Client: The target is a gene transfer agent protein from Hyphomicrobiales.

Target sequence: MDPIHELRAAVITRLKADEGVKSFVVSRVYDRPPGGTLTPPYITMGPADAITDDADCIDGLEVTMQIDCWSWGSNEAYGSAEVSKLSGAVRAALHEAEIALPTNALAILRHRITRYQRESDGVTNRAIVSITAFVEVN

Starting minibinder: NSARELFKRKLEEILEEVIREVREAAERGEELDADAYLRKLFKKYFELYRRMAREYGMDSEEDSRYMFEVFKESLRRLYRVLRAADEELRRQ

Folding the sequences together gives this model.
Amino acid sequence: MDPIHELRAAVITRLKADEGVKSFVVSRVYDRPPGGTLTPPYITMGPADAITDDADCIDGLEVTMQIDCWSWGSNEAYGSAEVSKLSGAVRAALHEAEIALPTNALAILRHRITRYQRESDGVTNRAIVSITAFVEVN
Amino acid sequence: NSARELFKRKLEEILEEVIREVREAAERGEELDADAYLRKLFKKYFELYRRMAREYGMDSEEDSRYMFEVFKESLRRLYRVLRAADEELRRQ
């Protein structure tokens, strides 16, 4: 099975199960957000990229994956506090996590960087969490 | 078994070499690209893995799992060295 697909599904499952993350988003972790009005805060899966080593090493992939955290509203969601806490929970759930994949094998998963920004509407807060994974391809 | 011991020894040599490269780069004040060093170790592991399977008969599922578990620890050790080196550079 495709390593990126397996990893994305496993990350979604892990985030939905993590108590720190659930305290903010309940089960609102989406590969593609549903249509209509969304209830913040929530998480969406962003772009993923895979790099193989040179032509002689097809057994391993380096995967970079983006995870977006979204927040707006009042109190901690008025500014960046809620989205910062949510992205911190995401980082804590994933950094160096031991996650089993169905057919491939995760060697190491690490948080790479988090960037914060306010969207062009002036009210939506976004945390862009980047993770890197090294995966053995079976 | 002696093939497993050979694998551990060769992987440790590879890890030590990569760690040396990290420390030398840090001594020169170079910014450390953690992904590049982790990628280097990953590639060298697969080269060693294939050699162990082909030349030393380590081709069973049990042997593959053993080698992968030892390799995961080597990756974590390298990552800890990278973090420590980067923190030292930032304090200077």
């Amino acid at each position: 099975m495709d390593p990126i697909h397996e990893l994305r599904a496993a990350v979604i499952t892990r985030l939905k199960a993590d108590e720190g993350v659930k305290s903010f988003v309940v089960s609102r972790v989406y590969d593609r957000p549903p249509g209509g009005t969304l209830t913040p805060p929530y998480i969406t899966m962003g772009p993923a990229d895979a790099i193989t080593d040179d032509a002689d090493c097809i057994d391993g992939l380096e995967v970079t994956m983006q995870i977006d955290c979204w927040s707006w509203g009042s109190n901690e969601a008025y500014g960046s506090a809620e989205v910062s806490k949510l992205s911190g929970a995401v980082r804590a759930a994933l950094h160096e996590a031991e996650i089993a994949l169905p057919t491939n094998a995760l060697a190491i998963l690490r948080h790479r960087i988090t960037r914060y920004q306010r969207e062009s509407d002036g009210v939506t807060n976004r945390a862009i969490v980047s993770i890197t994974a090294f995966v053995e391809v079976n | 078994n002696s093939a497993r011991e050979l694998f551990k020894r060769k992987l440790e040599e590879i890890l030590e070499e990569v760690i040396r490269e990290v420390r030398e780069a840090a001594e020169r004040g170079e910014e450390l690209d953690a992904d590049a060093y982790l990628r280097k170790l990953f590639k060298k592991y697969f080269e060693l893995y294939r050699r162990m399977a082909r030349e030393y008969g380590m081709d069973s599922e049990e042997d593959s799992r053993y080698m992968f578990e030892v390799f995961k620890e080597s990756l974590r050790r390298l990552y800890r060295v990278l973090r420590a080196a980067d923190e030292e550079l930032r304090r200077q």

Consultant: Every structure and outcome here is a computed prediction, not a measurement.

Client: What is the expected effect of the binder mutation R50M, in helix 2?

Consultant: It is expected to diminish binding sharply. R50 forms a salt bridge with target D59, which uncharged methionine cannot do. The variant has no reliable placement on the target, so that explanation is an inference.

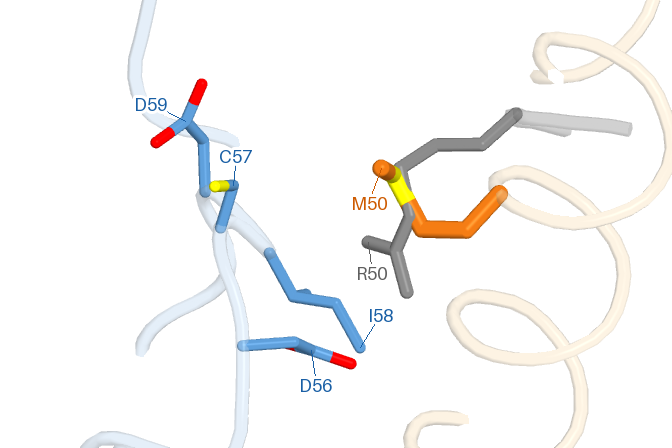
R50M beside target D56, C57 and D59, with the old side chain gray, the new one orange and target residues blue. In every panel, a dashed line is a polar contact in that particular model; the text goes by what most predictions agree on, which may be fewer bonds.

Client: Report the expected outcome of R50L relative to the parent.

Consultant: Binding is likely impaired, and the bound arrangement is again uncertain. Two hydrophobic replacements falling short suggests that the charge facing target D59 matters. R50 stays.

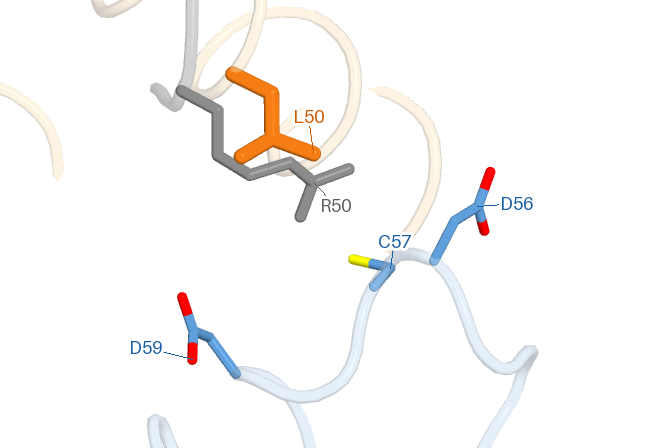
R50L with target D56, C57 and D59.

Client: Is R39Y, also in helix 2, a neutral change?

Consultant: Yes, it is predicted to be neutral. Arginine's salt bridge with target E62 gives way to hydrogen bonds with target T52 and the G60 backbone, plus packing against F134. These may offset the loss. The parent is unchanged.

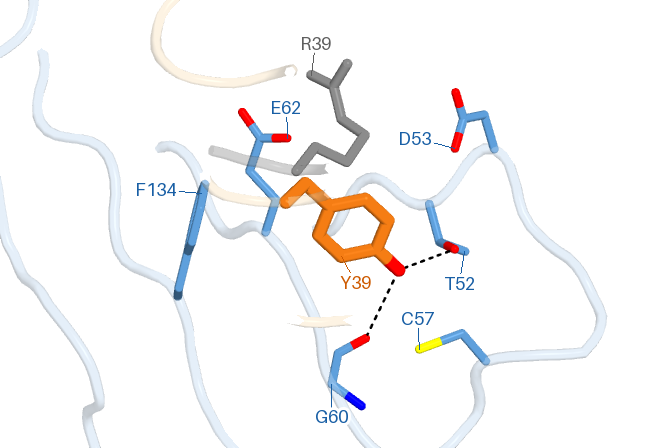
R39Y with target T52, G60, E62 and F134.

Client: I'm deciding whether to order K72D, in helix 3. Is it better or worse than the parent?

Consultant: Worse; predicted binding drops. K72 rests against target A107, while the variant cannot be placed with confidence. Aspartate probably loses that packing and brings a negative charge near target E98.

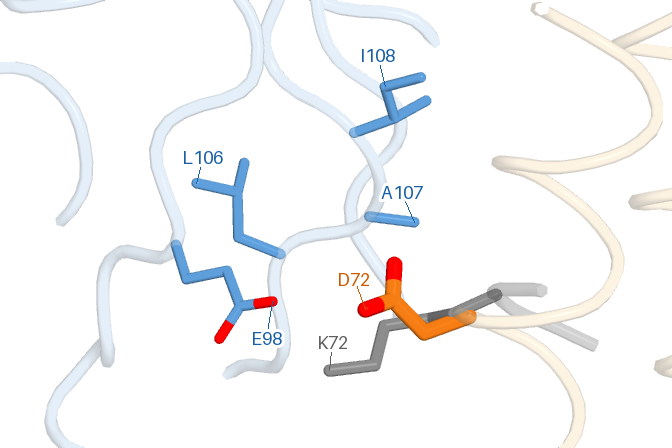
K72D with target E98 and A107.

Client: Is Y79L, further along helix 3, worth pursuing?

Consultant: Yes, it is predicted to bind better, and it becomes the parent. Tyrosine lies against target H95, I108 and R110; leucine keeps the latter two. A smaller aliphatic side chain may fit more comfortably, though the contacts alone don't explain the gain.

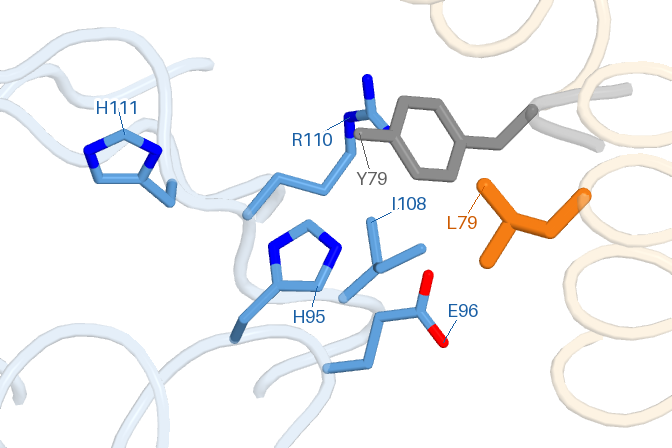
Y79L with target H95, I108 and R110.

Client: Does L75R reduce the predicted affinity?

Consultant: Yes, computed affinity falls steeply. L75, in helix 3, covers A107 and I108 on a target strand. The arginine variant has no dependable bound structure, plausibly because this nonpolar patch cannot accommodate a charge.

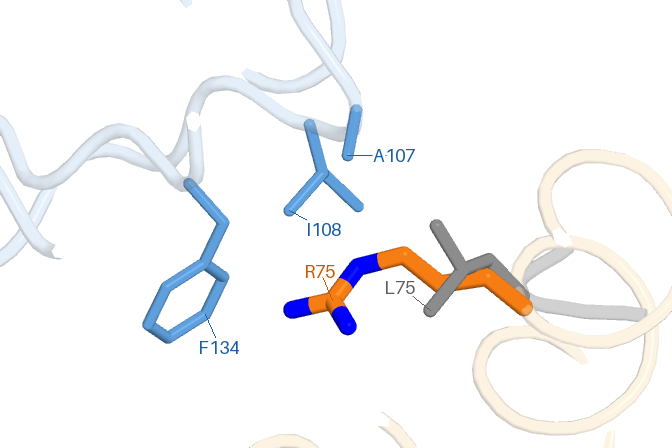
L75R with target A107, I108 and F134.

Client: What effect should I expect from R83E, in helix 3?

Consultant: It is expected to enhance binding greatly, and it joins Y79L in the parent. Arginine pairs with target E96, whereas glutamate hydrogen-bonds to target H95. Elsewhere, binder D35 gains a hydrogen bond and packing with target T132, and binder L38 leaves target R110. The new bonds may outweigh placing glutamate near the like charge of E96.

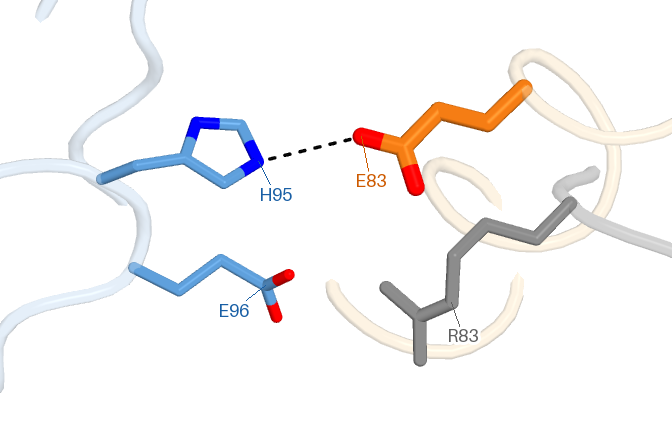
R83E with target H95 and E96.

Client: How does K43N, in helix 2, compare with the parent?

Consultant: Predicted binding is comparable. Lysine's salt bridge to target D54 disappears and asparagine finds no lasting partner, so this pair looks dispensable. The parent keeps K43.

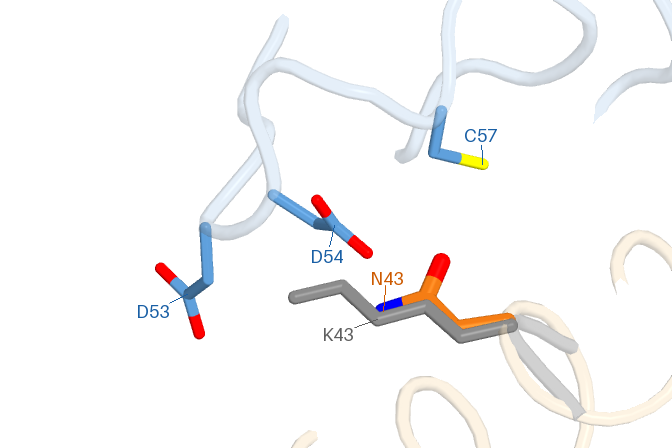
K43N with target D53, D54 and C57.

Client: Is F68K, in helix 3, neutral for binding?

Consultant: No, it is predicted to be detrimental. The ring spans target A105, L106, A107 and E136. Lysine keeps only E136 and adds a hydrogen bond to target N138. Binder F42 and Y45 also gain contacts with E136, but these apparently cannot replace the lost hydrophobic cover.

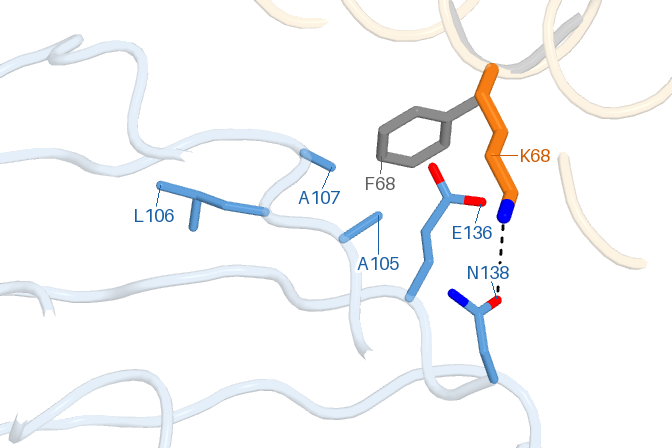
F68K with target A105, L106, A107, E136 and N138.

Client: If I order R76Y, should I expect better or worse binding?

Consultant: Much worse; modelled binding drops heavily. This helix 3 position trades a salt bridge with target E98 for packing against target E96 and I108. Binder R80 gains a bridge to E96, but binder L79 loses touch with it, and D35 separates from target T132. Losing the polar link to E98, or accommodating the ring, may be responsible.

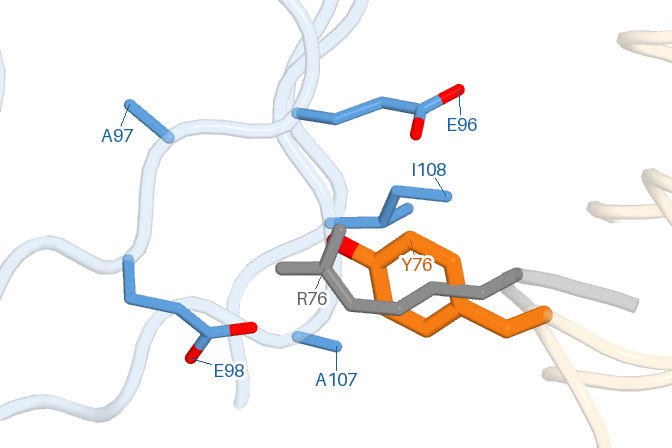
R76Y with target E96, E98 and I108.

Client: Is the F71L variant worth pursuing?

Consultant: Yes, it is modelled to bind better and is carried forward. Both side chains only graze target A107 from helix 3, so direct contacts don't explain it. Binder R80 gains a salt bridge with target E96, perhaps because the helix settles differently.

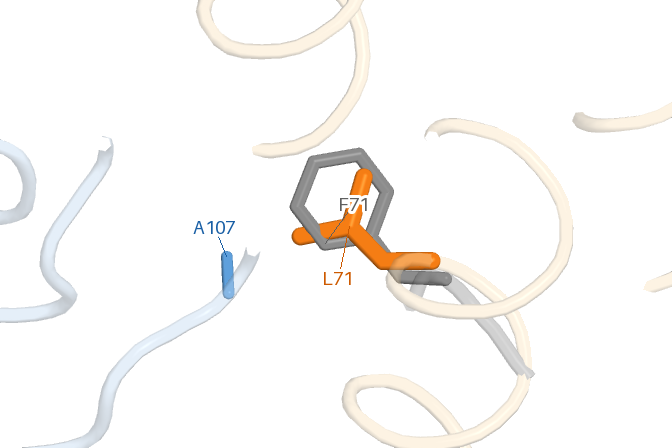
F71L with target A107.

Client: Does F68L lower the computed affinity?

Consultant: No, predicted affinity seems steady, although leucine only brushes target A105, A107 and E136, where phenylalanine packs. Taken with F68K, this suggests that nonpolar character matters more than the ring itself. F68 stays.

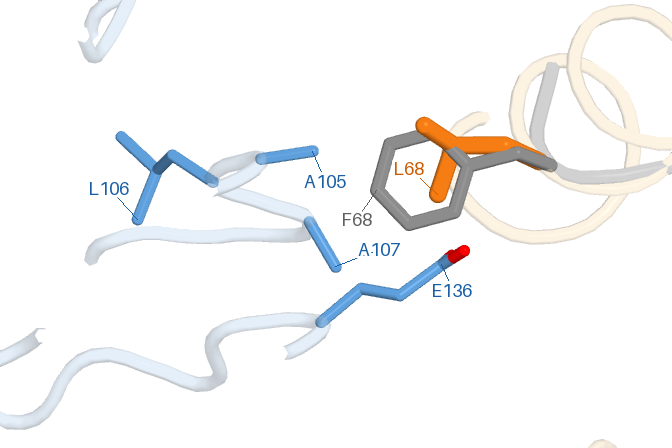
F68L with target A105, A107 and E136.

Client: For my report, what is the expected effect of R76Q?

Consultant: It is expected to have essentially no effect. In this parent, R76 bridges target E96 and E98, and also packs against E96 and hydrogen-bonds to its backbone. Glutamine offers just a hydrogen bond to E98, while binder F46 gains contact with target C57. A neutral polar link may suffice, but R76 remains.

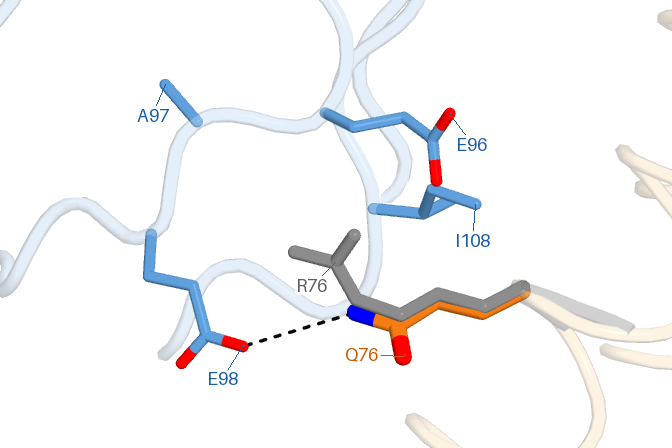
R76Q with target E96 and E98.

Client: Give me the expected outcome of R39W against the parent.

Consultant: Likely comparable, so it is not adopted. Tryptophan gives up the salt bridge with target E62, hydrogen-bonds to target D53 and spreads over C57, G60, L61, E62 and F134. As with tyrosine, a broader footprint brings no predicted advantage.

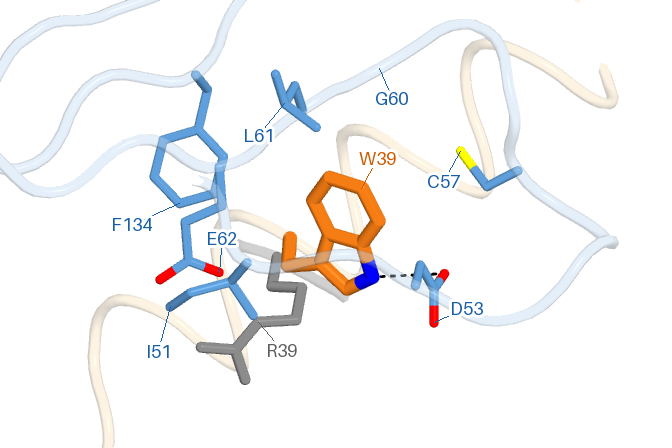
R39W with target D53, C57, G60, L61, E62 and F134.

Client: Is F42Y, in helix 2, a neutral mutation?

Consultant: No, it is computed to be detrimental. Phenylalanine sits against target G60, F134 and V135. Tyrosine keeps the first two and hydrogen-bonds to the backbone of target V135 and E136. However, binder K43 and R50 lose their salt bridges, and F46 loses target E136. Making room for the hydroxyl may displace the helix.

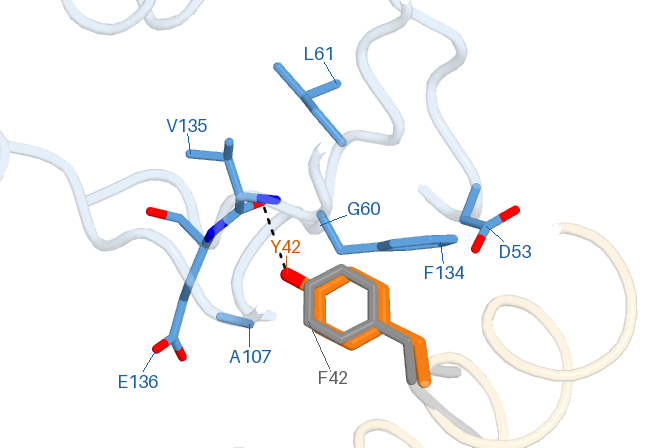
F42Y with target G60, F134, V135 and E136.

Client: I'm considering F46K, one turn along. Is it better or worse?

Consultant: Worse; predicted binding declines. The ring lies across target D59, G60 and E136, while lysine touches only D59. Binder K43 also loses its bridge, and R76 some contact with target E96. Despite the acidic surroundings, broad packing seems more useful here than a positive charge.

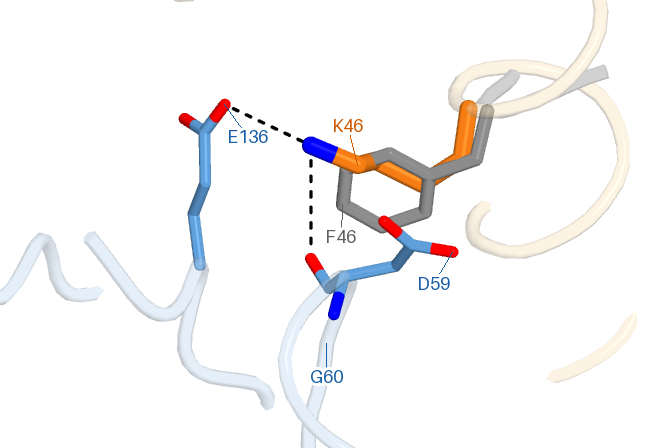
F46K with target D59, G60 and E136.

Client: Is L75F worth following up?

Consultant: Not for binding, which is predicted to be about the same. Phenylalanine retains leucine's contacts with target A107 and I108 and also reaches F134. The site appears to tolerate a larger hydrophobic group without rewarding it, so L75 stays.

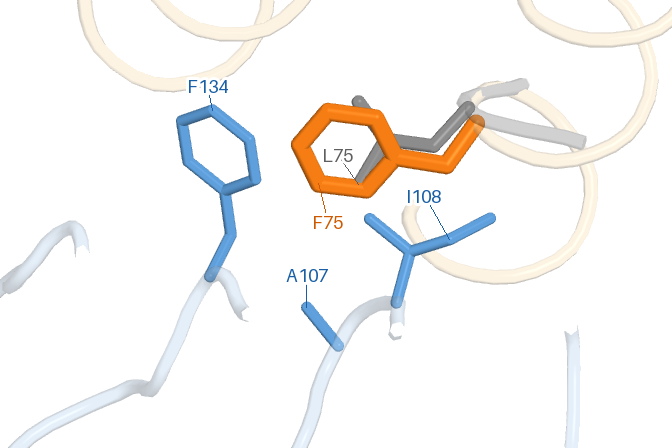
L75F with target A107, I108 and F134.

Client: Does R76K reduce the expected affinity?

Consultant: No, modelled affinity holds steady. Lysine drops arginine's contacts with target E96 but keeps the E98 salt bridge, and binder F42 picks up target A107. This again points to E98 as the more important partner. The parent stands.

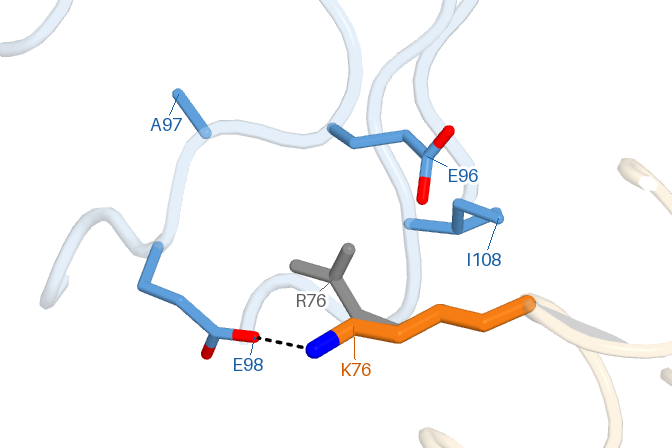
R76K with target E96 and E98.

Client: Which design is best overall?

Consultant: The one carrying Y79L, R83E and F71L. It is predicted to bind far better than the start, with a confidently modelled interface.

Its sequence: NSARELFKRKLEEILEEVIREVREAAERGEELDADAYLRKLFKKYFELYRRMAREYGMDSEEDSRYMFEVLKESLRRLLRVLEAADEELRRQ

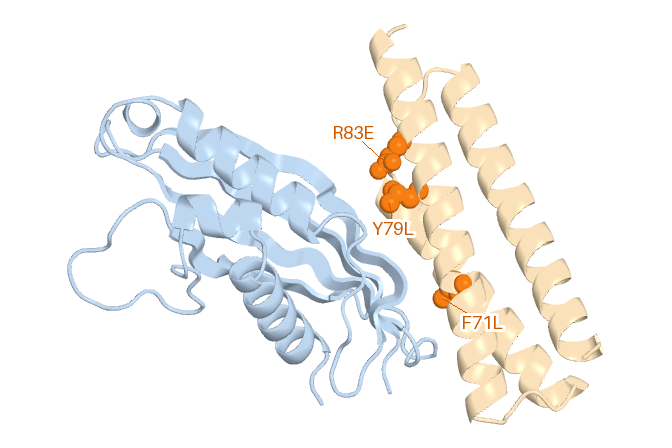
The final complex, with the target pale blue, the binder pale orange and the F71L, Y79L and R83E side chains as orange spheres.

Client: What does this target want from a binder?

Consultant: The predictions favor a hydrophobic center on helices 2 and 3, laid across the target's strands. That means phenylalanine at binder positions 42 and 46, around target G60, F134 and E136, and leucine or phenylalanine at 68 and 75, near target A107. Leucine is preferred over the original aromatics at 71 and 79.

Around that center, they favor binder R50 facing target D59, lysine at 72, a polar side chain at 76 that reaches target E98, and glutamate at 83 beside target H95. Binder positions 39 and 43 are more forgiving.

They disfavor positive charges at 46, 68 and 75, hydrophobic replacements at 50, aspartate at 72, and tyrosine at 42 or 76. Extra contacts alone do not promise better predicted binding, especially when they come at the cost of existing ones.